Client: The target is a bacterial gamma-glutamylcyclotransferase AIG2-like domain-containing protein: MRPELLFVYGTLRRGAGSRMHGLIARSGTFVGMATFQGLLYRIGTYPGAVASANPRHTVLGEIYRLRAPDFVFRRLDRYEGCGPGFGQDPEYARKRCPLTLASGEAVQAWIYLYIHHTEDLPLIPSGDFLHRSAR

The starting nanobody, numbered sequentially along its chain, is: QVQLQESGGGLVQAGGSLRLSCAASGIIISKKTMAWYRQTPGKQRERIAIIASDGDTYYVDSVKGRFTISRDDAKNTMYLQMNSLIPEDTAVYYCNLYQQDDYARESFWGRGTQVTVSS

A model of the two together, with the target as the first chain:
Amino acid sequence: MRPELLFVYGTLRRGAGSRMHGLIARSGTFVGMATFQGLLYRIGTYPGAVASANPRHTVLGEIYRLRAPDFVFRRLDRYEGCGPGFGQDPEYARKRCPLTLASGEAVQAWIYLYIHHTEDLPLIPSGDFLHRSAR
Amino acid sequence: QVQLQESGGGLVQAGGSLRLSCAASGIIISKKTMAWYRQTPGKQRERIAIIASDGDTYYVDSVKGRFTISRDDAKNTMYLQMNSLIPEDTAVYYCNLYQQDDYARESFWGRGTQVTVSS
Repeated sequence: MRPELLFVYGTLRRGAGSRMHGLIARSGTFVGMATFQGLLYRIGTYPGAVASANPRHTVLGEIYRLRAPDFVFRRLDRYEGCGPGFGQDPEYARKRCPLTLASGEAVQAWIYLYIHHTEDLPLIPSGDFLHRSAR
Repeated sequence: QVQLQESGGGLVQAGGSLRLSCAASGIIISKKTMAWYRQTPGKQRERIAIIASDGDTYYVDSVKGRFTISRDDAKNTMYLQMNSLIPEDTAVYYCNLYQQDDYARESFWGRGTQVTVSS
């Protein structure tokens, strides 16, 4: 069975304060740091990433290989307020996207992408939620 | 049981003003992220104003300078002051709140209030 990879860039990152990181850490193996080609926006105390066609736009995050992906995603979907059972205009959708590992290797991983418009949201210029220079 | 109740909509002539209210029960709105959305027939809901958990406010360009989002923690109520209304502001306006705990994010919506701006 092919392992499922998860990319986390926000509150689910190590050291970001969410208890749900513990679920990821118990149920998977840290693969490494990676970048997603996208822009990172701030919605109050939590972030949202959107894809970008510009390769200079990067979002920094962590990739985990999940041993029990169905179990983990059911809980992460609830944590993110999205997925098949949430038909009330969710902010995020879980999608498989190309990511770039620190080695330069391209991998496919699941990511929770922000799916509302961002016109009214401040950008996090660093692309790193844990290094938010502009508040 | 969380409930959001909008009020203050109605018919107003272009150039006029309305203040929408969103009264919340079953949750304390202080330090929550809340927003106003609007919807015209045949289109998806559009977020037009946010009051973030830290109190910062954000607006889409079409309402910036004319609309003001605010909240009164003592009354547990969010507001949208709408000035210089134009017919393009005609829509159903919805109150939205996101709540995050350790294990779930939940979205709560009001039923909406109609705003009609006549020329």

Consultant: Every structure and outcome here is a computed prediction, untested by experiment.

Client: In the nanobody's CDR3, Tyr98 and Gln100 hydrogen-bond to the backbones of target Asp89 and Tyr79, respectively. Would binding stay the same with Tyr98Arg/Gln100Tyr?

Consultant: No, predicted binding falls sharply, and no reliable binding arrangement emerges. Those bonds may be lost, but neither change can be blamed individually.

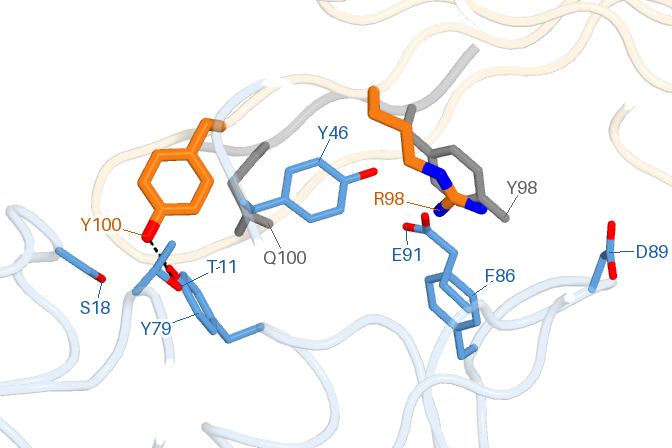
Tyr98Arg/Gln100Tyr near target Tyr79, Asp89 and Glu91, with old side chains gray, new ones orange and target residues blue. Each close-up shows one of several predicted models, with close polar atoms joined by dashes; the text follows the consensus of the predictions, so the two can differ.

Client: Binder Arg105 salt-bridges target Glu91, hydrogen-bonds to Tyr46 and rests against Glu80. What is your verdict on Arg105Asn?

Consultant: Very unfavourable for predicted binding, with no convincing complex. Short, neutral asparagine probably cannot replace the charge pairing.

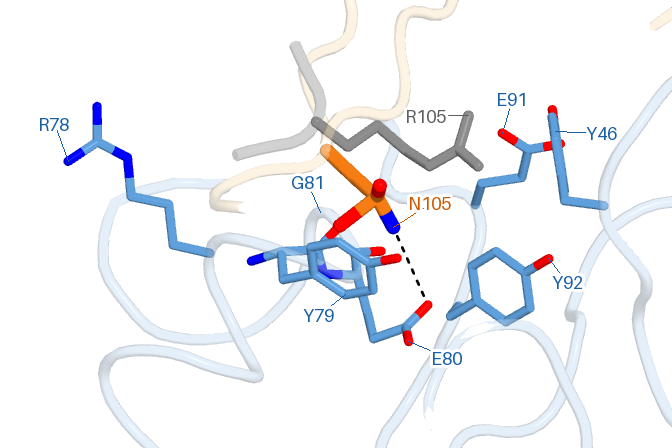
Arg105Asn near target Tyr46, Glu80 and Glu91.

Client: Tyr58, in CDR2, lies against target Asp120 and Pro122. Where does Tyr58Val land relative to the incumbent, our best design so far?

Consultant: Far below it in the predictions, with its placement uncertain. Valine may be too small to cover that surface.

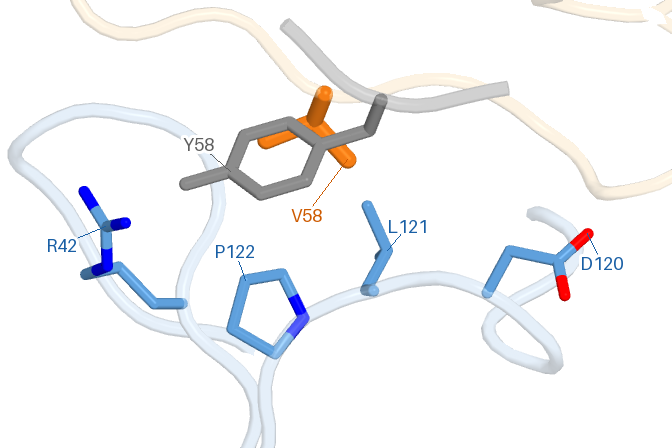
Tyr58Val near target Asp120 and Pro122.

Client: CDR3's Tyr103 touches target Met20 and pairs backbones with Tyr79. True or false: Tyr103Lys binds less tightly.

Consultant: True, as modelled. Lysine only grazes target Met20, Arg75, Arg78 and Tyr79. It probably sacrifices ring packing while bringing positive charge near the arginines.

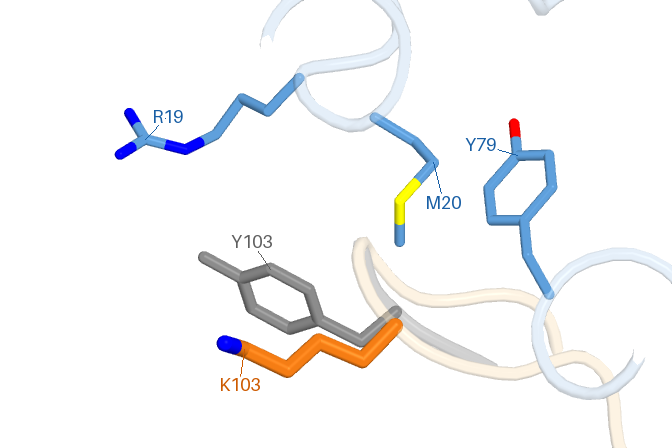
Tyr103Lys near target Arg19, Met20 and Tyr79.

Client: Binder Ala104 sits against target Arg78. Does Ala104Pro make a stronger partner?

Consultant: No, a much weaker one is predicted, without a dependable structure. Proline may distort a stretch of CDR3 whose backbone bonds to the target.

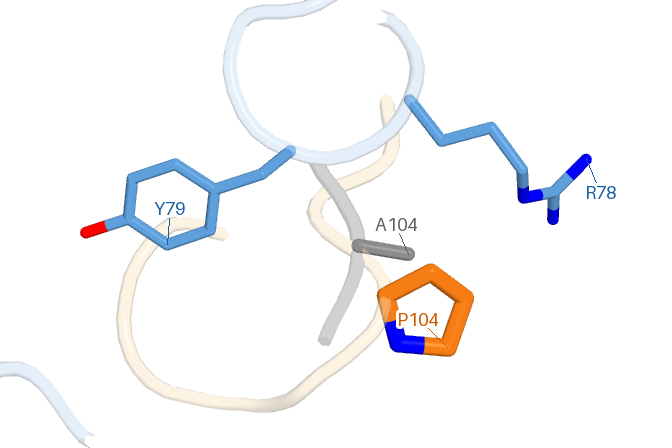
Ala104Pro near target Arg78 and Tyr79.

Client: Binder Asp102 salt-bridges target Arg19, while binder Tyr98 contacts target Asp89 and Glu91. Would Tyr98Asn/Asp102Gly leave binding unchanged?

Consultant: Yes, predicted binding is about the same, so the incumbent stays. Asn98 merely brushes target Glu91, and Gly102 skims target Arg19, Met20 and Tyr79. The contacts don't explain why these losses cost so little.

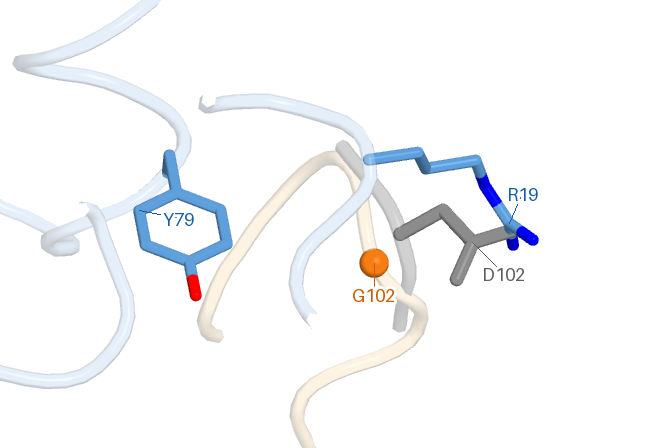
Asp102Gly near target Arg19 and Tyr79.

Client: How do you judge Tyr58Lys, replacing the ring against target Asp120 and Pro122?

Consultant: Unfavourable; expected binding drops steeply, and the complex is unresolved. A positive charge near the aspartate apparently cannot substitute for a flat packing surface.

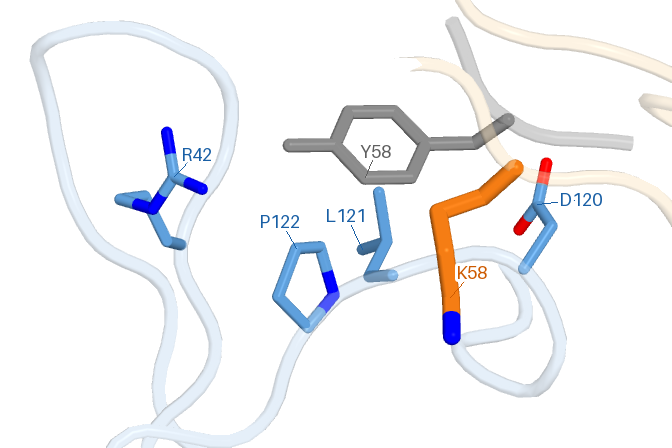
Tyr58Lys near target Arg42, Asp120 and Pro122.

Client: Arg105Tyr replaces the arginine contacting target Tyr46, Glu80 and Glu91. Where does it land?

Consultant: Far below the incumbent in predicted binding, with no trustworthy contacts. Tyrosine offers bulk and a hydroxyl, but this acidic patch probably needs positive charge.

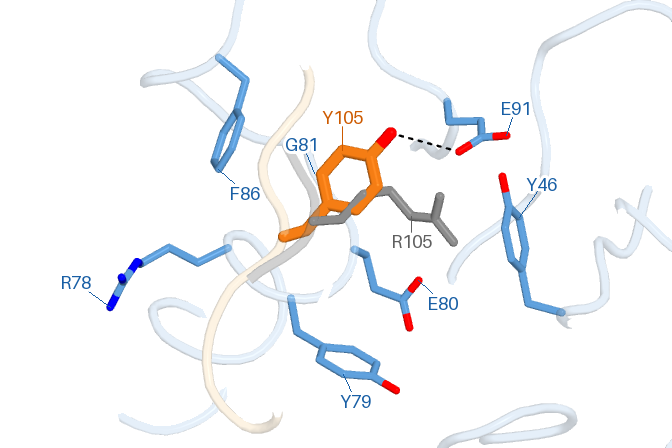
Arg105Tyr near target Tyr46, Glu80 and Glu91.

Client: Tyr58Trp/Tyr98Asn changes one ring on target Asp120 and Pro122, and another on Glu91. True or false: binding weakens.

Consultant: True, greatly so in the prediction, and the placement is unclear. Tyr98Asn is tolerated alongside Asp102Gly, so suspicion falls on the bulky tryptophan, though this round doesn't isolate it.

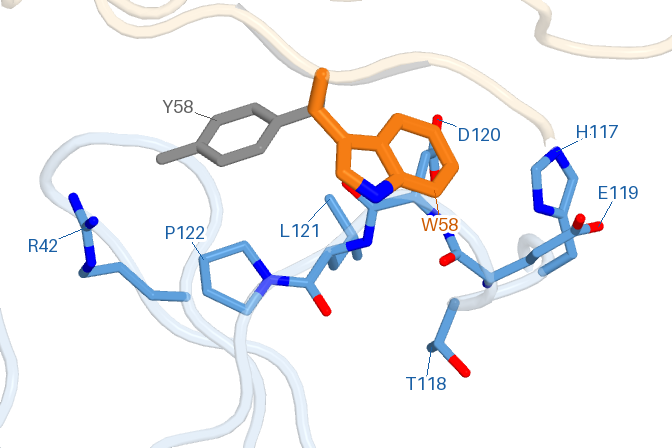
Tyr58Trp laid onto the earlier design's pose, near target Arg42, Asp120 and Pro122.

Client: Does Arg105Leu, replacing the salt bridge to target Glu91, give a stronger partner?

Consultant: No, a far weaker one is expected, with no settled fit. Hydrophobic packing alone seems insufficient here.

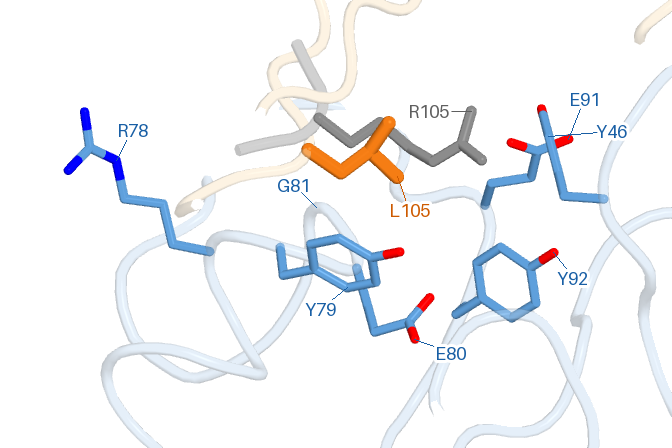
Arg105Leu near target Tyr46, Glu80 and Glu91.

Client: Binder Gln100 bonds to target Tyr79's backbone, while CDR3's Ser107 has no consistent contact. Would binding hold steady with Gln100Leu/Ser107Pro?

Consultant: No, computed binding plunges, leaving no credible arrangement. Leucine's side chain cannot hydrogen-bond, and proline may reshape the loop; either could be responsible.

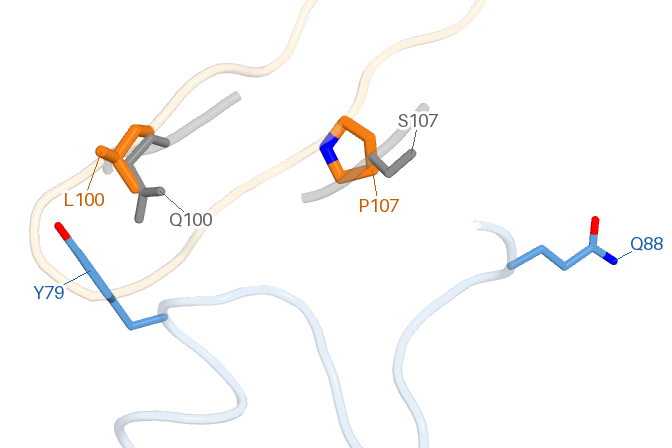
Gln100Leu/Ser107Pro near target Tyr79 and Gln88.

Client: CDR2's Ser53 lightly touches target Gly44 and Thr45. What is the verdict on Ser53Tyr?

Consultant: Strongly unfavourable for predicted binding. The nanobody cannot be placed reliably, perhaps because the large ring crowds that target loop.

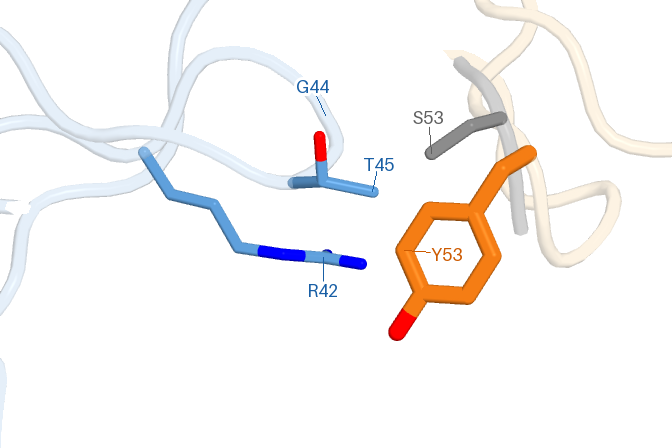
Ser53Tyr near target Gly44 and Thr45.

Client: Next door in CDR2, Ala52 just reaches target Gly44. Where does Ala52Met land?

Consultant: Above the incumbent in predicted binding, so it is carried forward. Methionine nestles against target Arg42, Ile43 and Pro122, probably filling space that alanine leaves empty. Binder Thr33 and Arg47 also gain packing on target Gly44 and Leu121, respectively, while binder Arg105 trades its hydrogen bond to target Tyr46 for one to Glu80's backbone.

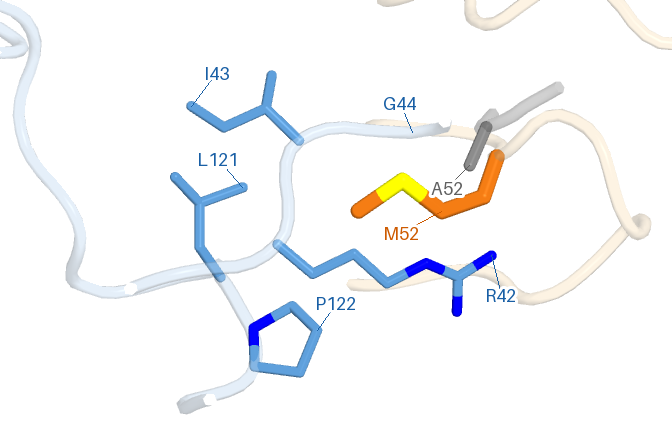
Ala52Met near target Arg42, Ile43 and Pro122.

Client: In this incumbent, Asp54 salt-bridges target Arg42, and binder Ser107 rests on target Phe86. True or false: adding Asp54Asn/Ser107Ala weakens binding.

Consultant: False; predicted binding tightens, and both changes are kept. Asn54 makes no lasting contact, Ala107 scarcely meets target Phe86, and binder Asp56 also loses its bridge to target Arg42. The contacts don't explain the gain, and neither change earns separate credit.

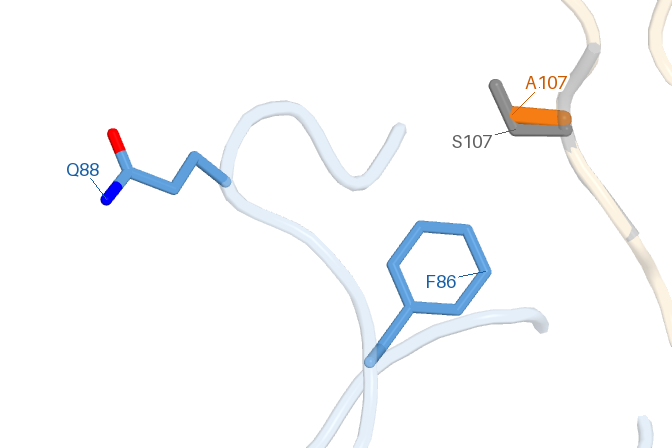
Ser107Ala near target Phe86 and Gln88.

Client: Binder Ser53 now only grazes target Thr45. Does Ser53Asn make a stronger partner?

Consultant: Yes, it is predicted to, and it joins the incumbent. Asparagine settles against target Gly44 and Thr45. A modestly larger polar side chain may close the gap without the crowding suspected for tyrosine.

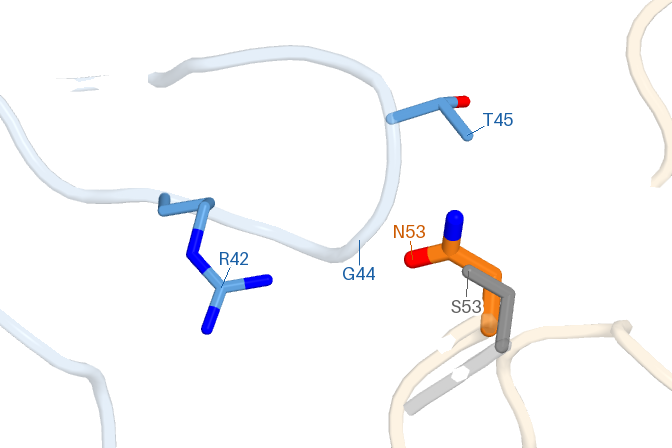
Ser53Asn near target Gly44 and Thr45.

Client: Binder Arg105 now bridges both target Glu80 and Glu91 and lies against Tyr46 and Tyr92. With Arg105Glu as the only difference, would binding stay the same?

Consultant: No, modelled binding falls drastically, with no well-defined complex, so arginine stays. The target's glutamates probably repel another negative charge.

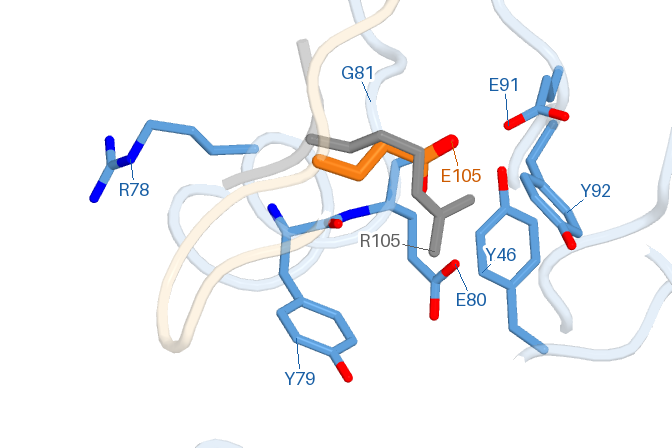
Arg105Glu laid onto the earlier design's pose, near target Tyr46, Glu80 and Glu91.

Client: Which design is best overall?

Consultant: Ala52Met/Ser53Asn/Asp54Asn/Ser107Ala, which has a confidently modelled interface and is predicted to bind far better than the start: QVQLQESGGGLVQAGGSLRLSCAASGIIISKKTMAWYRQTPGKQRERIAIIMNNGDTYYVDSVKGRFTISRDDAKNTMYLQMNSLIPEDTAVYYCNLYQQDDYAREAFWGRGTQVTVSS

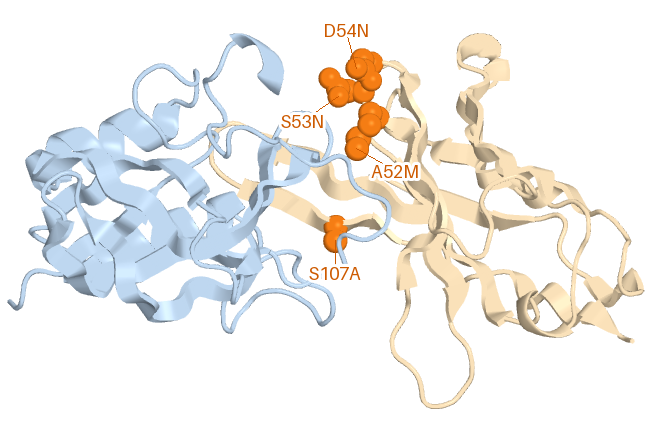
The whole final complex, with the target pale blue, the binder pale orange and side chains differing from the start as orange spheres.

Client: What does this target want from a binder?

Consultant: The predictions favor arginine at binder position 105, reaching target Glu80 and Glu91. They also favor tyrosine at 58, which in the final complex covers target Pro122 and hydrogen-bonds to Arg42. Binder Tyr103 and Ala104 are worth keeping against target Met20 and Arg78.

In CDR2, they reward a closer fit: flexible, hydrophobic methionine at 52 against target Ile43 and Pro122, and compact, polar asparagine at 53 against target Gly44 and Thr45. Binder Asn54 and Ala107 are supported only as a pair. Framework Tyr37 bonds to target His116, and framework Arg47 to target Tyr114, His117 and Asp120, though no round tests their importance.

The predictions argue against neutral or acidic replacements at binder 105, valine or lysine at 58, lysine at 103, proline at 104 and a bulky ring at 53. Both pairs that replace binder Gln100 also fare badly. Yet not every salt bridge appears essential: those from binder Asp54 and Asp102 can go, within the pairs tried, at no predicted cost.